Side-chain swaps in a minibinder against a Sphingobacterium CB domain protein

The target is a core-binding (CB) domain-containing protein from Sphingobacterium.

Target sequence: MVSSEKIKNDYLKLLQLIEKEAANETTIQAYLNYLNNYKDRFINEDNIQHGQELREFLKGANRFSDEFSFSNQNISQIRTLINSIYESLNNS

Starting minibinder sequence: SLTKEEIERQDKLEDLRGYIKGIFMALTGYSDKEAKKRFSEPDKEPSVETLKKQGEVAQEILKEVKEEKPELGEKFQTMLDKNKKEVEELQ

A model of the two together, with the target as the first chain:
């Protein structure tokens, strides 16, 4: 069983990593804006009840992330977080 | 009832819908709720026709972005072209 709190914390971690990446690359700021526009759905709303819609978003977010040149330091963790949240919602 | 091929095709269409929505939201700064209103078909299952219409909306917005933020415009035009090509491959 995966808790709503874990999903929330993982999404916040993802945002923090993207913020670091965006500091050096203007196009990544657009990706951060995109993720921030969904922040309330993961953080302030019932992410378990709406899990199917959020999984669809994460499919798009994952594919969209391939278009950005993330640093070697963070790219693995970014991919891992997206997949972890997706799998957490997939099992709800 | 759906075959394995139909399920896989529908999954690809969902991926492409998420990708084009991502482009749209990144270009406009709209929330997902506002983006759904602009796409006019927020709760329907995706189809090639729907994705083409959504691509046209994103293209119109990208035209304005290119004038104001050229560096974003080139990257996002490439992304939009890639989405269009993949949608056409599912026709």
């Amino acid at each position: 069983m995966v808790s709503s709190e874990k999903i929330k914390n993982d999404y916040l971690k993802l945002l923090q990593l993207i913020e670091k990446e965006a500091a050096n690359e203007t196009t990544i700021q657009a990706y951060l804006n995109y993720l921030n526009n969904y922040k309330d759905r993961f953080i302030n709303e019932d992410n378990i009840q709406h899990g199917q819609e959020l999984r669809e978003f994460l499919k798009g977010a994952n594919r969209f992330s391939d278009e950005f040149s993330f640093s070697n330091q963070n790219i693995s963790q970014i991919r891992t977080l997206i997949n972890s949240i997706y799998e957490s919602l997939n099992n709800s | 009832s759906l075959t394995k091929e139909e399920i896989e095709r529908q999954d690809k269409l969902e991926d492409l819908r998420g990708y084009i929505k991502g482009i749209f939201m990144a270009l406009t700064g709209y929330s997902d709720k506002e983006a759904k209103k602009r796409f006019s078909e927020p709760d329907k299952e995706p189809s090639v026709e729907t994705l083409k219409k959504q691509g046209e909306v994103a293209q119109e917005i990208l035209k304005e972005v290119k004038e104001e933020k050229p560096e974003l415009g080139e990257k996002f035009q490439t992304m939009l072209d890639k989405n269009k090509k993949e949608v056409e491959e599912l026709q």

All structures here are predicted, and every binding outcome is computed from them rather than measured.

Round 1 swaps G18->I, G22->R and D32->Y into the starting binder, our first working design. Predicted target engagement is comparable, so the swaps are not kept. The pose shifts, and binder R22 lies against target Y34, G60 and F64, but near the similarly charged R63. Binder I18 and Y32 find no steady partner, and salt bridges to target R41, E56 and K59 disappear. Gains and losses may cancel.

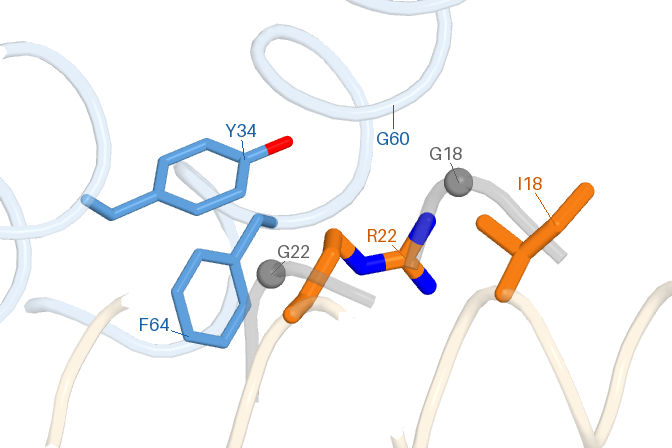
G22->R and G18->I beside target Y34, G60 and F64, with old side chains gray, new ones orange and target residues blue. These views use one predicted model apiece and draw its polar contacts as dashes; only those that persist from model to model count as bonds in the text.

Round 2 sets A26->M against the working design: far stronger in prediction. On binder helix 1, alanine reaches only target A30 and F64, while methionine also reaches Y31 and Y34. Its long, flexible, nonpolar chain probably fills space among these aromatic rings. The swap is carried forward.

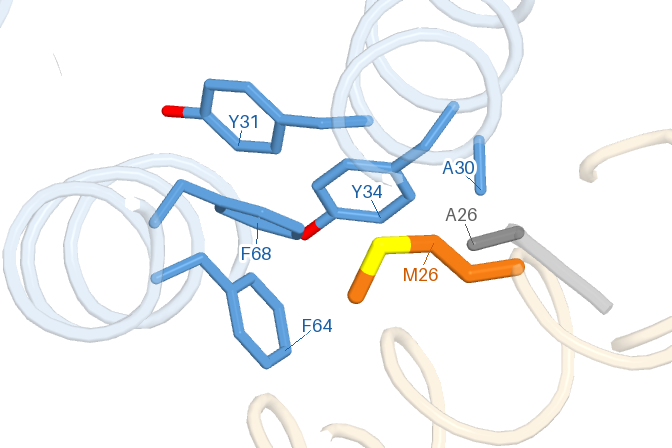
A26->M among target A30, Y31, Y34, F64 and F68.

Round 3 evaluates M26->A, S40->E and D43->E. This binder is predicted to bind far more weakly than the working design. Binder loop positions 40 and 43 have no steady target contact before or after, whereas position 26 loses target Y31 and Y34. Given round 2, removing methionine is the likely cause.

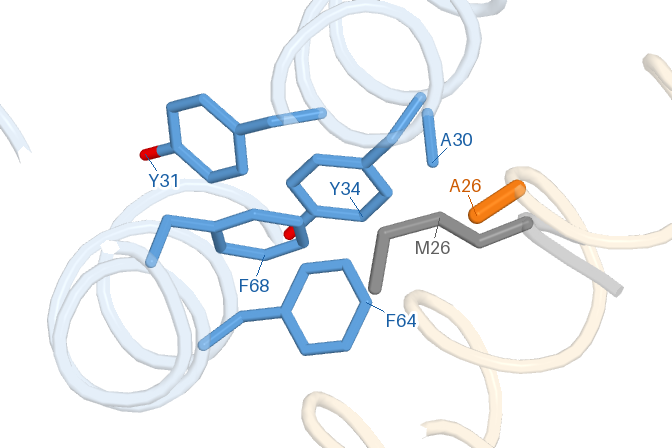
M26->A among target A30, Y31, Y34, F64 and F68.

With M25->P in round 4, the binder is expected to hold the target far more loosely. Methionine on helix 1 rests against target Y34, N37 and Y38, but proline only grazes Y34 and N37. Binder K21 also loses its hydrogen bond to target Y38. Besides being short, proline lacks a backbone amide hydrogen and may disturb the helix.

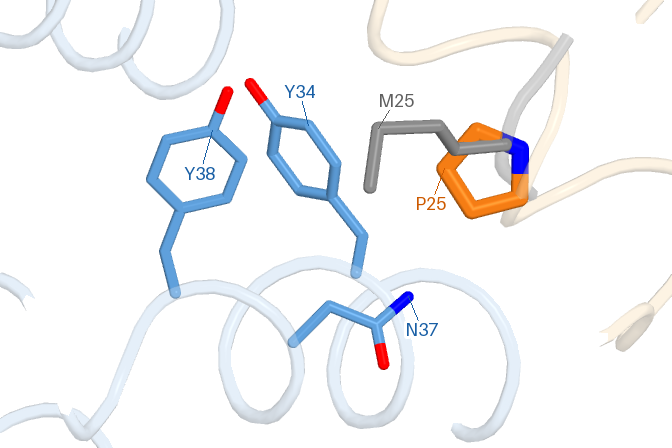
M25->P beside target Y34, N37 and Y38.

The K75->N variant in round 5 is about level with the working design in modelled binding and is not kept. On helix 4, asparagine preserves the hydrogen bond to the backbone of target E67 but gives up lysine's contact with target T27 and F68. That contact may matter little, or changes elsewhere may compensate, such as binder M26 reaching target F68.

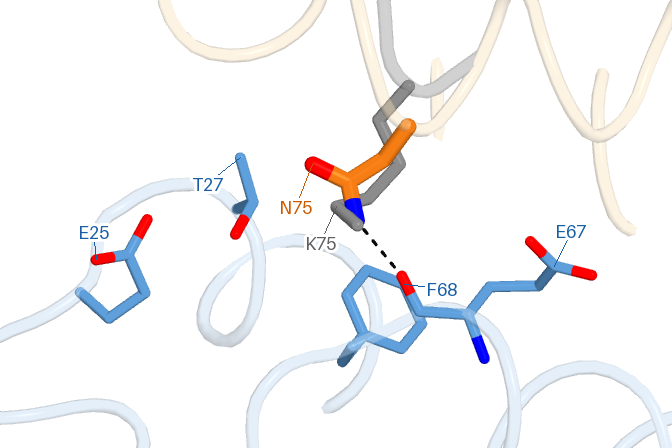
K75->N near target E25, T27, E67 and F68.

Round 6 combines M25->F, M26->R and K82->Y. Predicted engagement is greatly reduced relative to the working design. The variant cannot be placed reliably on the target, so its contacts are unknown. Putting a charge among the target's aromatic rings is a plausible cause, but the swaps also replace binder M25 and the lysine that pairs with target E67.

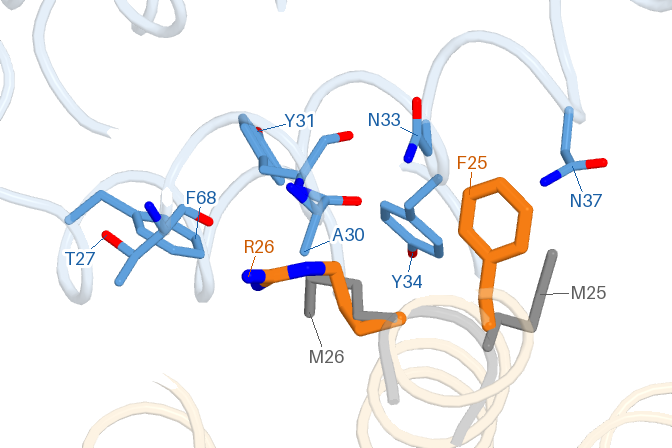
M25->F and M26->R, laid onto the working design's pose, near target A30, Y31, Y34, N37 and F68.

Round 7 compares R17->N with the working design: weaker in prediction. Asparagine on helix 1 still touches target E56, but a hydrogen bond replaces arginine's salt bridge. A neutral amide probably suits this acidic partner less well. Contacts also lapse elsewhere, including that of binder M26 with target Y31.

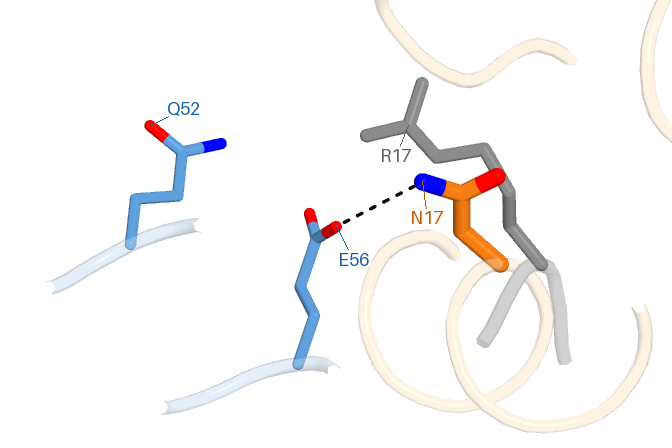
R17->N beside target Q52 and E56.

Round 8 evaluates M26->E. This binder is computed to bind far more weakly than the working design, and no trustworthy pose emerges. Methionine sits among target A30, Y31, Y34 and F64, where a carboxylate would presumably have to shed water without gaining a positive partner.

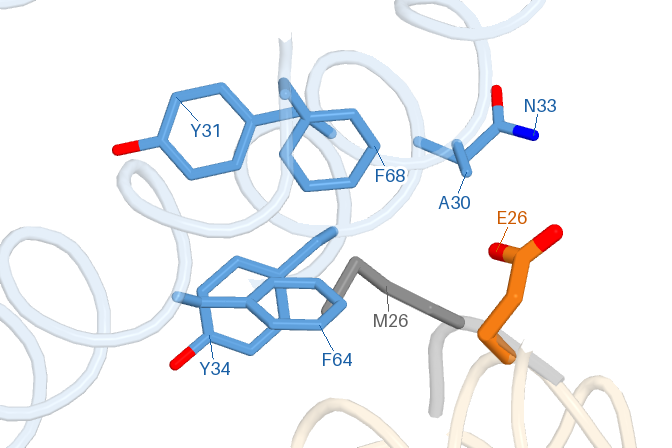
M26->E with target A30, Y31, N33, Y34, F64 and F68.

With E14->R, E71->D and K75->H in round 9, the binder is expected to hold the target much as the working design does, and nothing is kept. On helix 4, histidine reproduces lysine's contacts with target T27, E67 and F68, while position 71 loses only a faint touch on target T26 and T27. On helix 1, position 14 gives up a hydrogen bond to target Q52 but escapes the like charge of target E56, possibly an even trade.

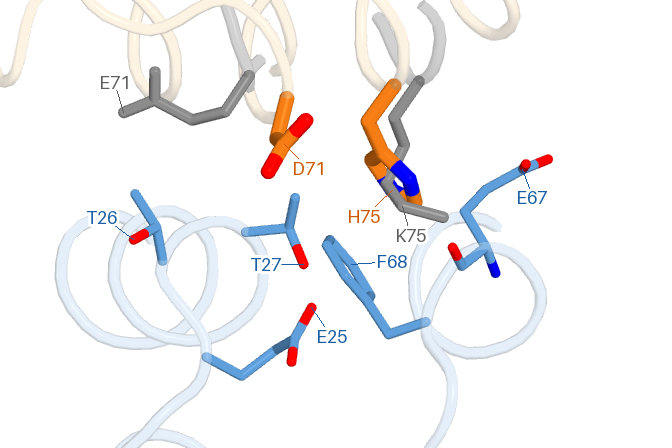
K75->H and E71->D near target T26, T27, E67 and F68.

The D15->E variant in round 10 is a stronger predicted binder than the working design and replaces it. Glutamate on helix 1 keeps the salt bridge to target R63 and now also lies along target K59 and R63. Its extra methylene probably lets the same charge fit more closely against these long basic side chains.

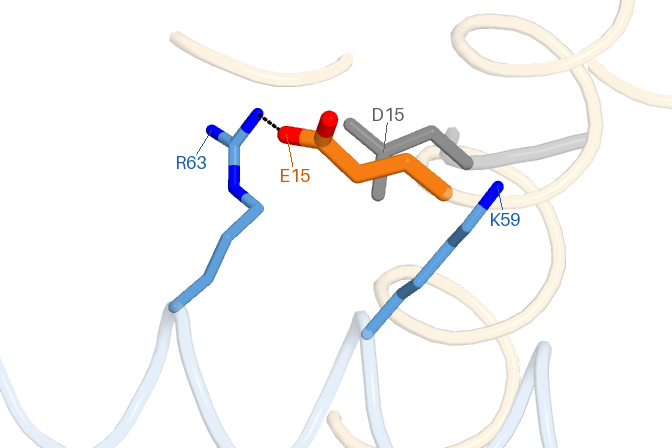
D15->E beside target K59 and R63.

Round 11 tries R17->E, and its predicted effect is reduced engagement. The salt bridge to target E56 gives way to two neighbouring negative charges. Together with round 7, this suggests that binder position 17 benefits from a positive group that reaches that acid.

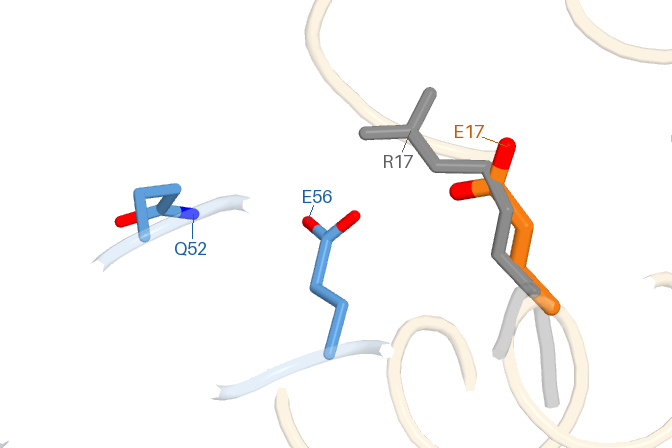
R17->E beside target Q52 and E56.

Round 12 weighs D32->A against the working design: roughly equivalent in prediction, and not kept. Alanine on helix 2 still touches target Y38 but loses aspartate's hydrogen bond to it and the salt bridge to target R41. It also removes a negative charge near target E53, which may offset those losses.

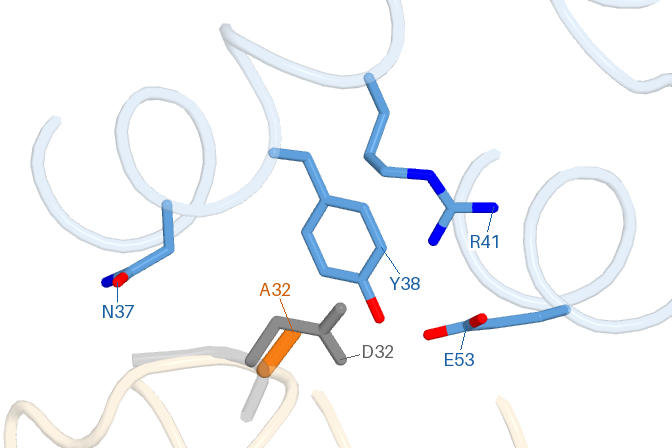
D32->A near target N37, Y38, R41 and E53.

Round 13 evaluates Y30->L. This binder is modelled to bind about as strongly as the working design, which stays unchanged. Tyrosine in this binder loop hydrogen-bonds to target N37 through its backbone, while leucine only brushes that residue. The aromatic ring seems to contribute little.

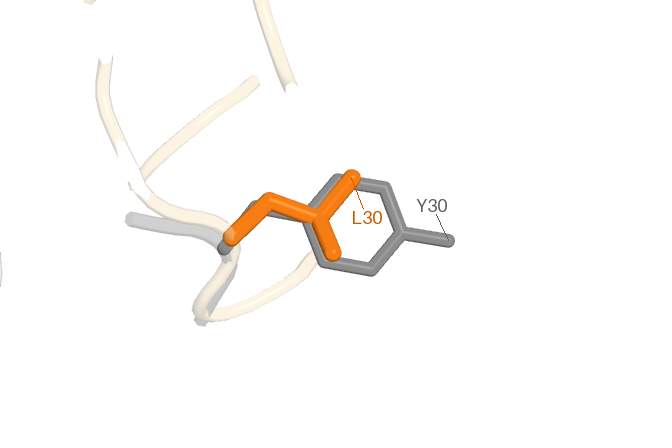
Y30->L, with no target residue close enough to be drawn.

With R17->K, Y19->D and K75->Y in round 14, the binder is predicted to hold the target far more loosely. Binder K17 keeps the positive charge yet loses target E56. Also on helix 1, D19 pairs with target R63 and touches F64, but lacks tyrosine's contact and hydrogen bond with target E67. Binder Y75 preserves lysine's contacts, so the helix 1 swaps look more responsible, though neither is tested alone.

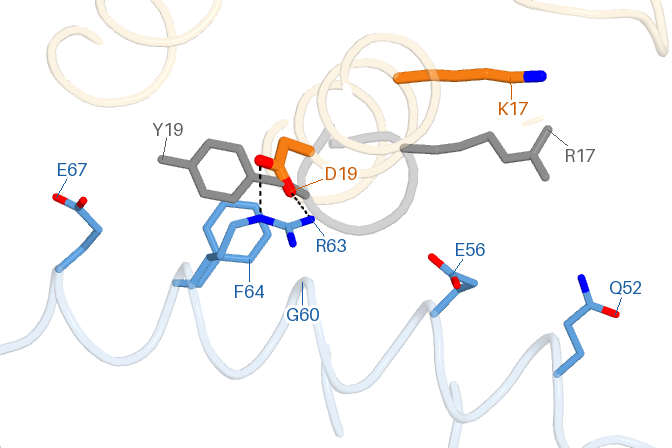
Y19->D and R17->K near target E56, R63, F64 and E67.

The Y19->E variant in round 15 is much like the working design in computed binding and is not kept. Glutamate stays against target R63 and F64, exchanging the hydrogen bond to target E67 for a salt bridge to R63. The new pairing apparently makes up for the lost ring.

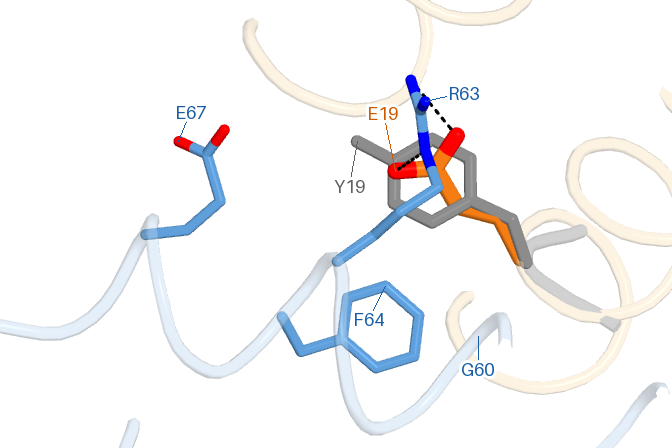
Y19->E beside target G60, R63, F64 and E67.

Round 16 combines Y19->E, G29->T and M79->H. Predicted engagement falls far below that of the working design. The pose shifts, and binder E19 retains only a salt bridge to target R63. In the binder loop, where glycine skims target N37, threonine meets target Q29, A30 and N33. On helix 4, H79 gains a hydrogen bond to target E67 but loses F68. Since Y19->E alone is tolerated, added loop bulk, a more polar residue 79 or the combination may be responsible.

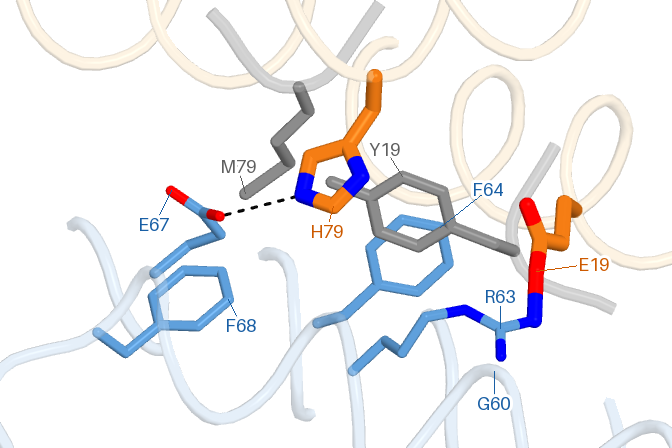
M79->H and Y19->E near target R63, F64, E67 and F68.

Round 17 sets Y30->L, D32->A and N83->A against the working design: stronger in prediction, and all are carried forward. Binder L30 keeps the backbone hydrogen bond to target N37, and A32 touches target Y38 without aspartate's polar interactions. On helix 4, A83 just grazes target R63, where asparagine has no steady contact. The first two swaps are each neutral alone, which points to N83->A or a joint effect. The contacts do not explain the gain.

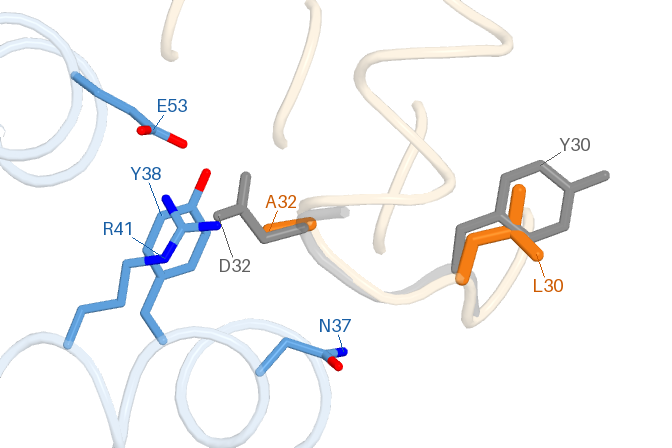
D32->A and Y30->L near target N37, Y38, R41 and E53.

Round 18 evaluates M26->A alone. This binder is predicted to bind far more weakly than the working design. Alanine retains target A30 but loses Y31, Y34, F64 and F68, and binder M25 loses target Y34 too. This supports the idea that the aromatic patch needs filling, and methionine stays.

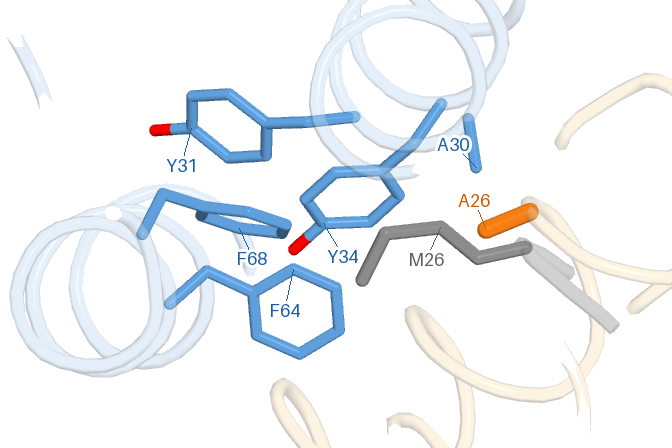
M26->A with target A30, Y31, Y34, F64 and F68.

The best design overall carries D15->E, A26->M, Y30->L, D32->A and N83->A. Its interface is confidently modelled, and its predicted binding is far better than that of the start.

Final sequence: SLTKEEIERQDKLEELRGYIKGIFMMLTGLSAKEAKKRFSEPDKEPSVETLKKQGEVAQEILKEVKEEKPELGEKFQTMLDKAKKEVEELQ

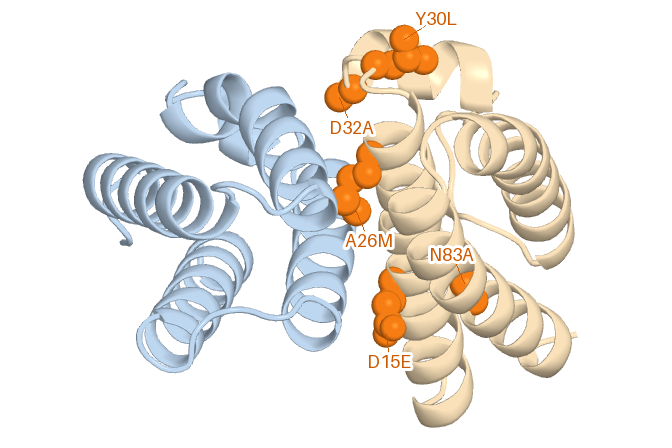
The whole final complex, with the target pale blue, the binder pale orange and side chains that differ from the start as orange spheres.

Above all, the predictions favor a long nonpolar side chain at binder position 26, where methionine meets target A30, Y31, Y34, F64 and F68. Binder M25 extends that contact across target Y34, N37 and Y38. Around this center, they favor complementary charges with enough reach: glutamate at binder position 15 for target K59 and R63, and arginine at binder position 17 for target E56.

Other binder positions allow more choice. Position 19 accepts tyrosine or glutamate against target R63 and F64, position 75 accepts lysine, asparagine or histidine, and L30, A32 and A83 are favored as a set. The predictions argue against alanine or a charge at binder position 26, proline at 25, and asparagine or glutamate at 17.